# A nanobody against a PqqD family protein

The lone methionine of this site sits in a strand, between a glycine and an isoleucine, with other strand residues, loops and helices making up the rest of the surface. The target is a PqqD family protein from an Oscillospiraceae bacterium, and its sequence may represent just one domain.

Target sequence: MPPWWPFRECKRRIDMIRSDEFIKRKIGTQFVIVAVGTASKKFSGMISVNSTGSFIWDQLEKNITMDELVAALTDYYDIDAETARRDAEGFVDTLKGVGAIAE

Starting nanobody: DVQLVESGGGSVQAGGSLRLSCAASGRTSSIDAMAWFRQAPGKEREFVVAIDLSDGSTSYADSVKGRFTISVDNAKDTVYLQMNSLKPEDTAVYYCAAIRLSGSRQWSVNYWGLGTQVTVSS

A model of the two together, with the target as the first chain:
């Protein structure tokens, strides 16, 4: 097997950043993330989020790794890292599915 | 498992009024907010207005403030959009949306229906 086989000392940095074709709007005590531009033709819906989901969205304004996003969640909220990672991964996967994460 | 039915669209001259309705059925007790969006021919779908069902607070797009009013019935399963002082620029298909967020979820994906056509002629 090639030297790429896993757990190499060097970490791969995988940056994530939200697409500028999605906007967040506040509705009362809640937020929605709505596709605009070309994205609105591909995704006929919206994503509602609570304050925690809104926080994750805000962190995605600039390039961030999953490890950094999890650290931001555990620094801001009283939650353990395993819970923070599960929630962040699930939300980021949803965002990727609707095209809300820029490539 | 929530169905939304928009109605009340039609044709009207500029300066006129229309009242849209959105009836929700199914598991409506989990709806946290209701919203209207619109899409004009050749344009992007845009936010118009929403109402938070827990406290009645509203959010309006700048282009409709002072002209449009959202309201909800006592049972919170019908939402209305009163559209006054209509302009040709308001011509669009209007979509209703229900925003559902369970207490333990950080997010949910929501969809909208077929919409109702509003046409404002000059």

Every structure and outcome here reflects how a prediction model saw the interface, and none was measured in a lab. All mutations were made in the binder, whose residues are numbered sequentially along the chain, not by an antibody scheme. Each trial was built on the best design so far and compared with it. The starting nanobody could not be placed reliably on the target.

## The binder's CDR loops

Trial 1 made Y111N in CDR3, and the calculation disfavored it. A small amide replaced an aromatic ring, but neither version had a dependable pose, so no contact could account for the result.

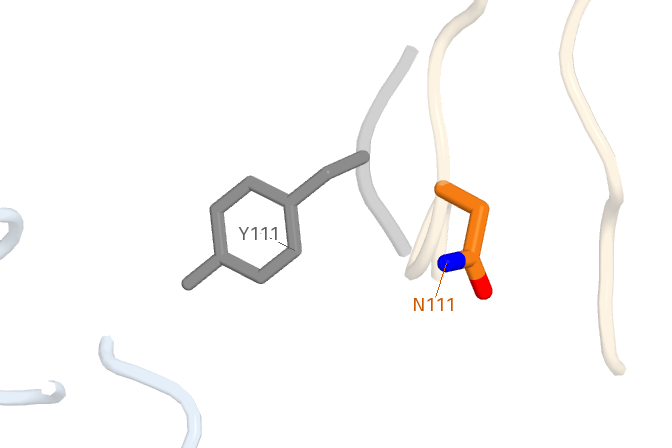
Y111N, with the old side chain in gray and the new in orange, the old binder overlaid on the new pose; target residues, blue in these close-ups, are too distant to appear. Each close-up shows one of several predicted models, with close polar atoms joined by dashes; the text follows the consensus of the predictions, so the two can differ.

In trial 2, S108F was disfavored. This put a bulky hydrophobic ring in place of a small CDR3 hydroxyl, and the binder's placement stayed uncertain.

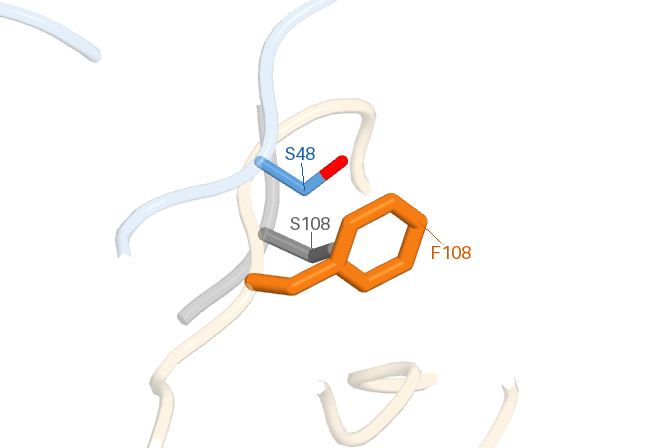
S108F, shown with the target's S48.

S108R, in trial 3, was also disfavored by the calculation. A long, positively charged side chain left the pose just as unresolved.

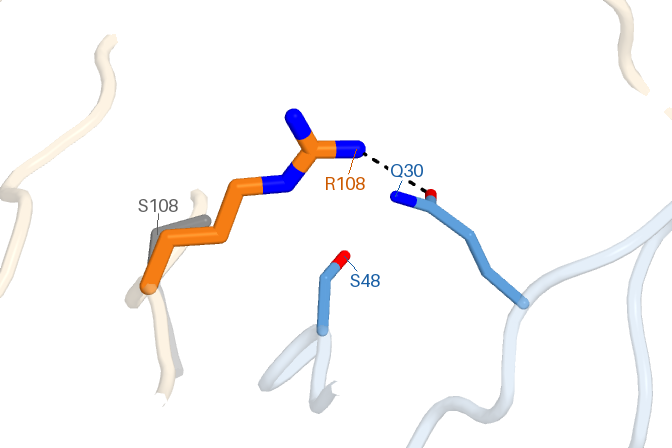
S108R, shown with the target's Q30 and S48.

Trial 4 combined D32S in CDR1 with D52Y in CDR2, and the pair was disfavored. Two negative charges were removed without producing a credible complex, and their effects could not be separated.

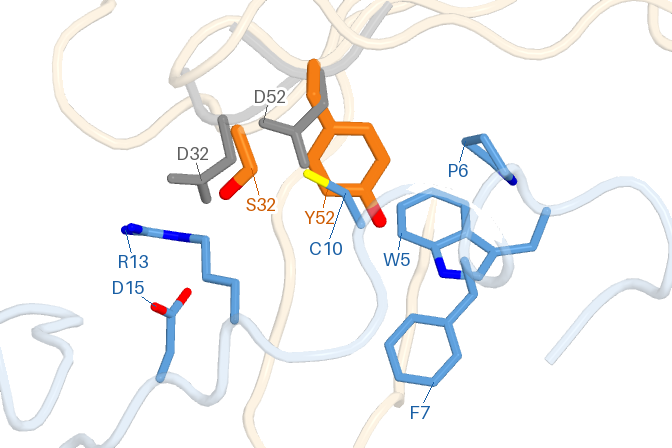
D32S and D52Y near the target's W5, P6, F7, C10, R13 and D15, with the old binder overlaid on the new pose.

Trial 5 changed two CDR3 neighbors, I99F and R100G, and the calculation disfavored them. One added a ring, while the other removed a charge and allowed more backbone freedom. The pose remained uncertain, and neither could be blamed alone.

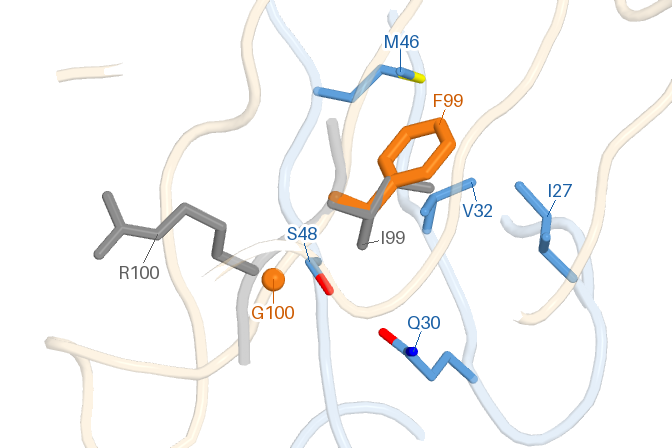
I99F and R100G, shown with the target's I27, Q30, V32, M46 and S48.

V109I, tried in trial 6, was disfavored. It added just one carbon to a CDR3 side chain, and there were no trustworthy contacts to explain the decline.

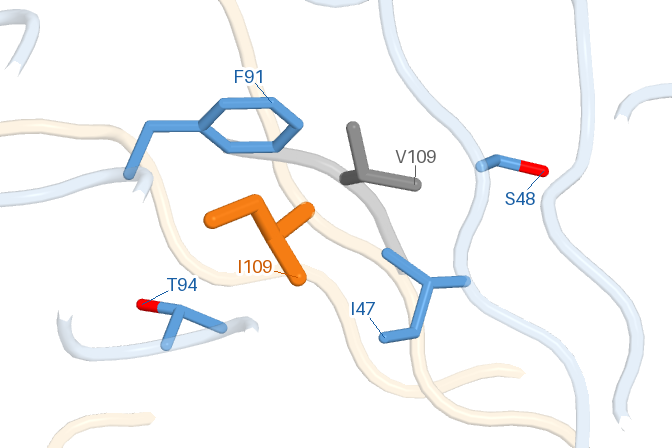
V109I near the target's I47, S48, F91 and T94, with the old binder overlaid on the new pose.

Trial 7 tested S108I, which the calculation disfavored. A branched hydrophobic residue did not settle the binder either, so the starting sequence remained the best design so far.

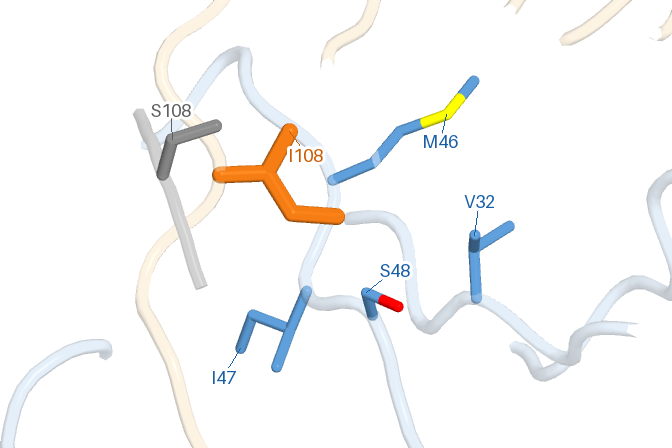
S108I near the target's V32, M46, I47 and S48, with the old binder overlaid on the new pose.

Trial 8 paired D52T in CDR2 with S108E in CDR3 and was strongly favored by the calculation. A defined pose now emerged. The binder's E108 hydrogen-bonded through its backbone to the target's S48, including a backbone-to-backbone bond of the kind that pairs strands. The binder's T52 only grazed the target's G28 and T29 loop.

These contacts did not explain why glutamate would help, since they used its main chain. Removing the charge at binder position 52 might also have mattered, but neither mutation was tested alone. Both were carried forward.

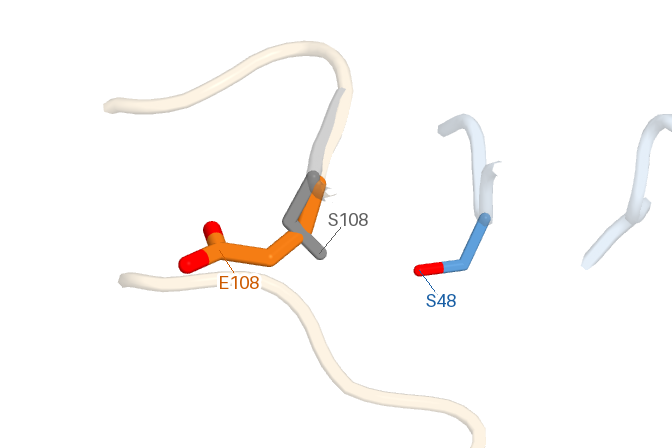
S108E, shown with the target's S48.

## CDR3 along the target's strands

In trial 9, the calculation strongly disfavored I99S. The binder's I99 had rested against the target's I27, V32 and M46, a hydrophobic patch on the strands. With serine, the pose was no longer reliable, probably because such a small polar residue could not cover the patch.

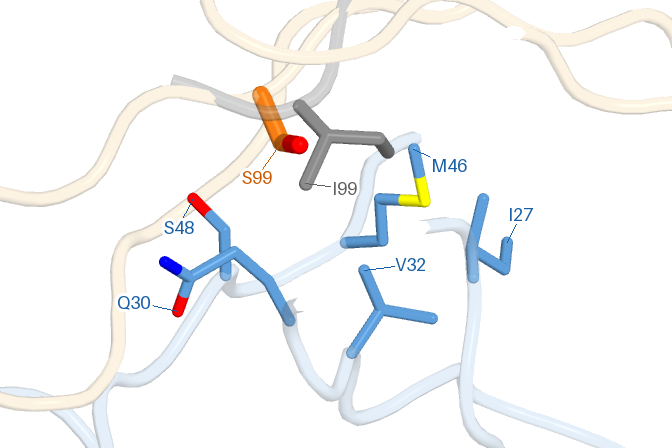
I99S near the target's I27, Q30, V32, M46 and S48, with the variant overlaid on the earlier pose.

The more conservative I99L of trial 10 was disfavored. Leucine reached the same three target residues, so the contacts alone did not explain the loss. Isoleucine branches closer to the backbone and tends to suit extended conformations, which may have given it the better fit.

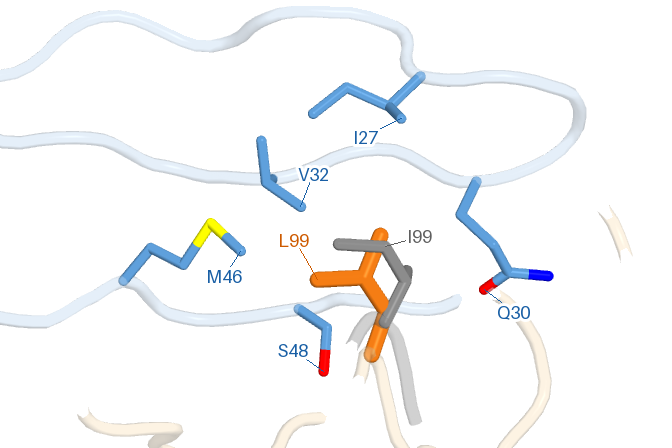
I99L, shown with the target's I27, Q30, V32, M46 and S48.

Y111G, in trial 11, was heavily disfavored. The binder's tyrosine had lain against the target's F43, and the glycine variant had no dependable pose. Losing that aromatic packing and loosening the CDR3 backbone were both plausible causes.

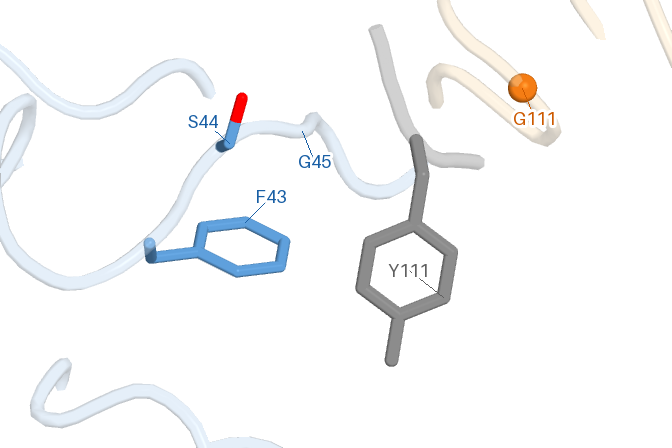
Y111G near the target's F43, S44 and G45, with the variant overlaid on the earlier pose.

Trial 12 introduced L101M, and the calculation favored it. The binder's leucine had touched the target's V49 and N50. Methionine kept both and also reached the target's Q30 and S48, suggesting that a longer, unbranched chain followed this partly polar surface more easily. M101 joined the best design so far.

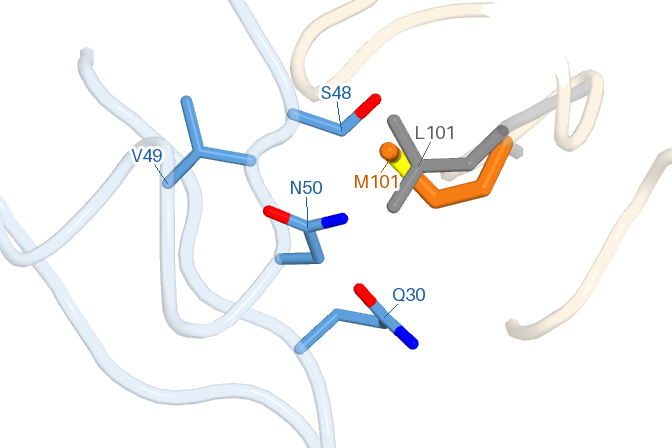
L101M, shown with the target's Q30, S48, V49 and N50.

## CDR1, CDR2 and the target's I27 to Q30 turn

A33V, the CDR1 mutation of trial 13, was favored. Alanine had only brushed the target's I27, whereas valine packed against the target's Q30. Elsewhere, the binder's N110 gained a hydrogen bond to the backbone of the target's M46, and the binder's F47 lost contact with the target's R25. The extra bulk may have filled a gap and subtly reseated the nanobody. V33 was kept.

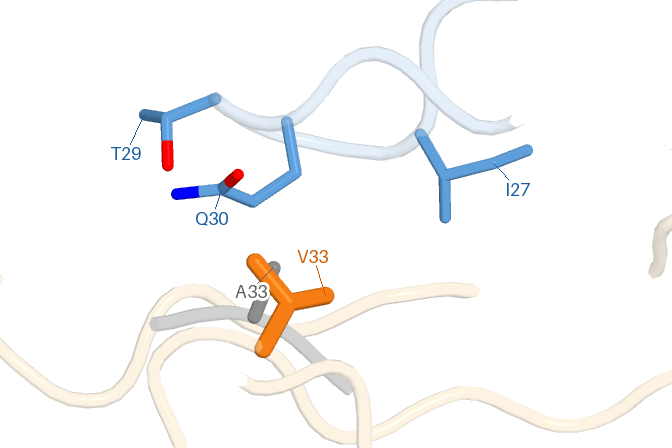
A33V, shown with the target's I27, T29 and Q30.

Trial 14 made T52L and E108D together, and the calculation strongly disfavored the combination. The binder's T52 had been packing against the target's T29, while its E108 held the backbone bonds to the target's S48. The variant could not be placed with confidence. Leucine may have crowded the turn, or aspartate, a poor strand former, may have disturbed the pairing; the trial could not distinguish these.

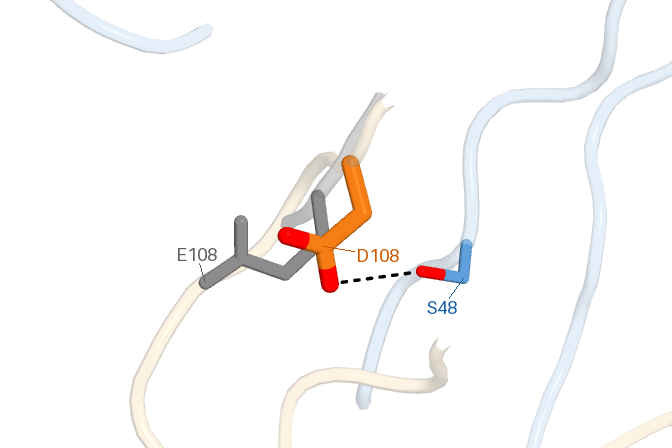
E108D, shown with the target's S48.

In trial 15, A50T in CDR2 was disfavored. Alanine had made only glancing contact with the target's I27 and G28, and threonine pressed more fully against that isoleucine. The added contact brought no benefit, perhaps because it put a hydroxyl into a tight, nonpolar spot.

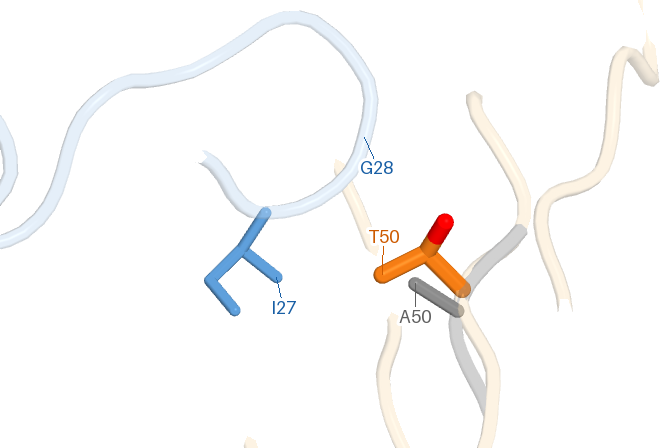
A50T, shown with the target's I27 and G28.

## Around the target's F43 to S48 stretch and I27

Trial 16 tried Y111H, which the calculation neither favored nor disfavored. Tyrosine's packing on the target's F43 gave way to a histidine hydrogen bond with the backbone of the target's S44. One interaction apparently offset the other, so either ring seemed workable where glycine had not been. The best design so far retained Y111.

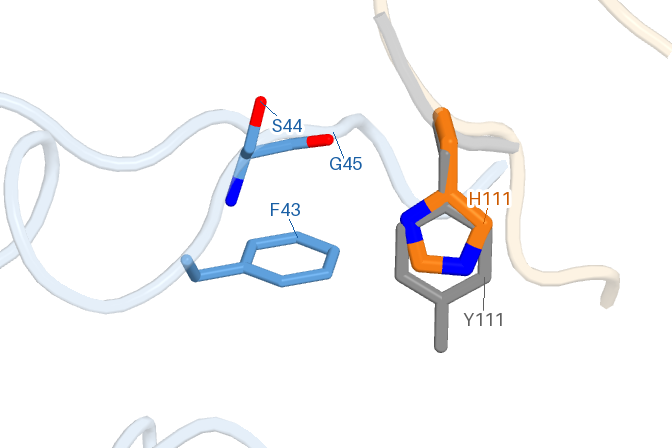
Y111H, shown with the target's F43, S44 and G45.

The calculation strongly disfavored R100D, the CDR3 charge reversal in trial 17. This residue's backbone hydrogen bond to the target's S48 survived, but the surroundings changed. The binder's D32 lost its hydrogen bond and packing with the target's Q30, and the binder's I99 came away from the target's I27. The binder's M101 picked up contact with the target's Q30, evidently too little to compensate. A new negative charge may have repelled the binder's own D32 or altered the shape of CDR3.

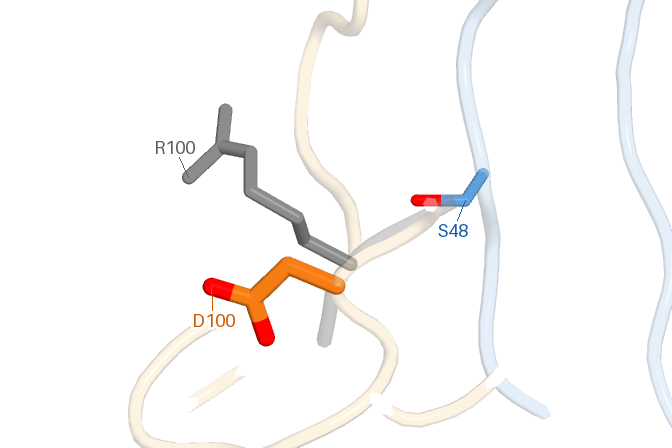
R100D, shown with the target's S48.

Trial 18 placed A35N in CDR1 and was sharply disfavored. Alanine had lightly touched the target's I27, but asparagine made no consistent target contact, and the pose shifted. The binder's D32 left the target's Q30, and its F37 left the target's I27.

In the new pose, the binder's D1 packed and backbone-bonded with the target's G97, and the binder's R27 formed a salt bridge with the target's D93. A larger polar residue probably could not be accommodated in the original arrangement, and these new contacts did not offset its loss.

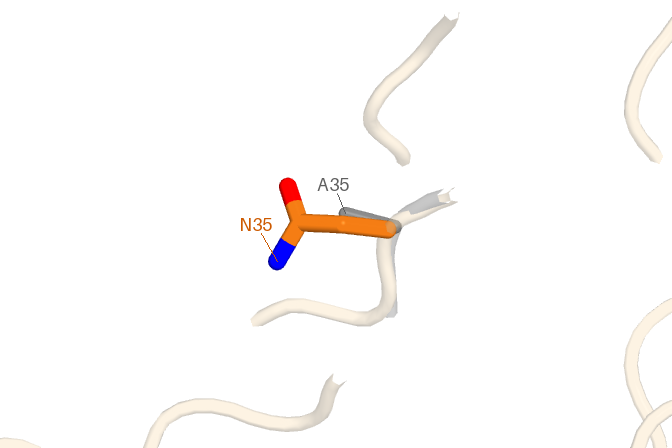
A35N, with the old binder overlaid on the new pose and no target residue near enough to draw.

N110L, in trial 19, was strongly disfavored by the calculation. The binder's N110 had paired backbone to backbone with the target's M46, and had made further hydrogen bonds to that residue's backbone and to the target's S48. With leucine, no reliable pose remained. Leucine is similar in size but has no side-chain hydrogen-bonding groups, which suggested that the amide helped hold CDR3 in register.

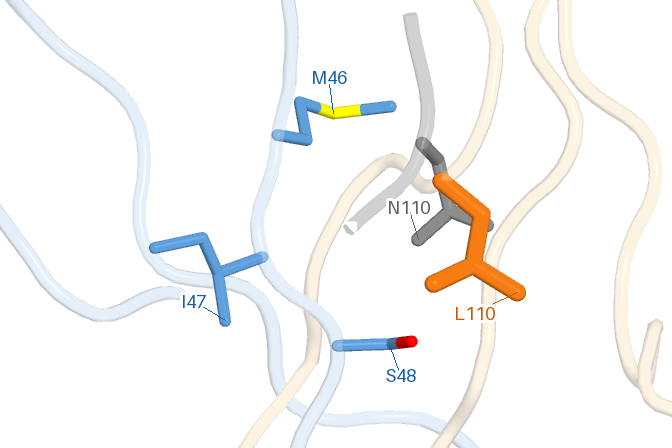
N110L near the target's M46, I47 and S48, with the variant overlaid on the earlier pose.

## The interface as a whole

The overall best design came from trial 13 and carried A33V, D52T, L101M and S108E. The calculation strongly favored it over the start and modelled its interface with confidence, although real binding remained unknown.

Final nanobody: DVQLVESGGGSVQAGGSLRLSCAASGRTSSIDVMAWFRQAPGKEREFVVAITLSDGSTSYADSVKGRFTISVDNAKDTVYLQMNSLKPEDTAVYYCAAIRMSGSRQWEVNYWGLGTQVTVSS

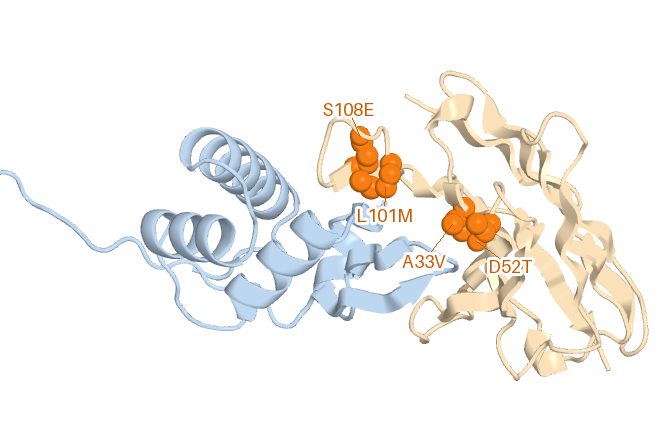
The final complex, with the target in pale blue, the binder in pale orange and side chains that differ from the start as orange spheres.

The predictions favored a binder that ran an extended backbone alongside the target's strand. The binder's Q106, E108, N110 and W112 paired with the main chain of the target's N50, S48, M46 and S44, respectively, with the amide at binder position 110 adding further bonds.

Hydrophobic packing flanked this pairing. The binder's I99 and framework residues F37 and F47 covered the patch around the target's I27, and isoleucine was preferred at 99. The binder's W107, never varied, lay against the target's I47, D87, G90, F91 and T94 and hydrogen-bonded to that threonine. At the edges, the predictions favored methionine at binder position 101, valine at 33 and tyrosine or histidine at 111. Binder residues T52 and E108 were supported only as a pair.

The predictions argued against enlarging the binder's alanines at 35 and 50 to polar residues, putting serine at 99 or glycine at 111, reversing the charge at 100, and replacing the amide at 110 with a hydrophobic side chain.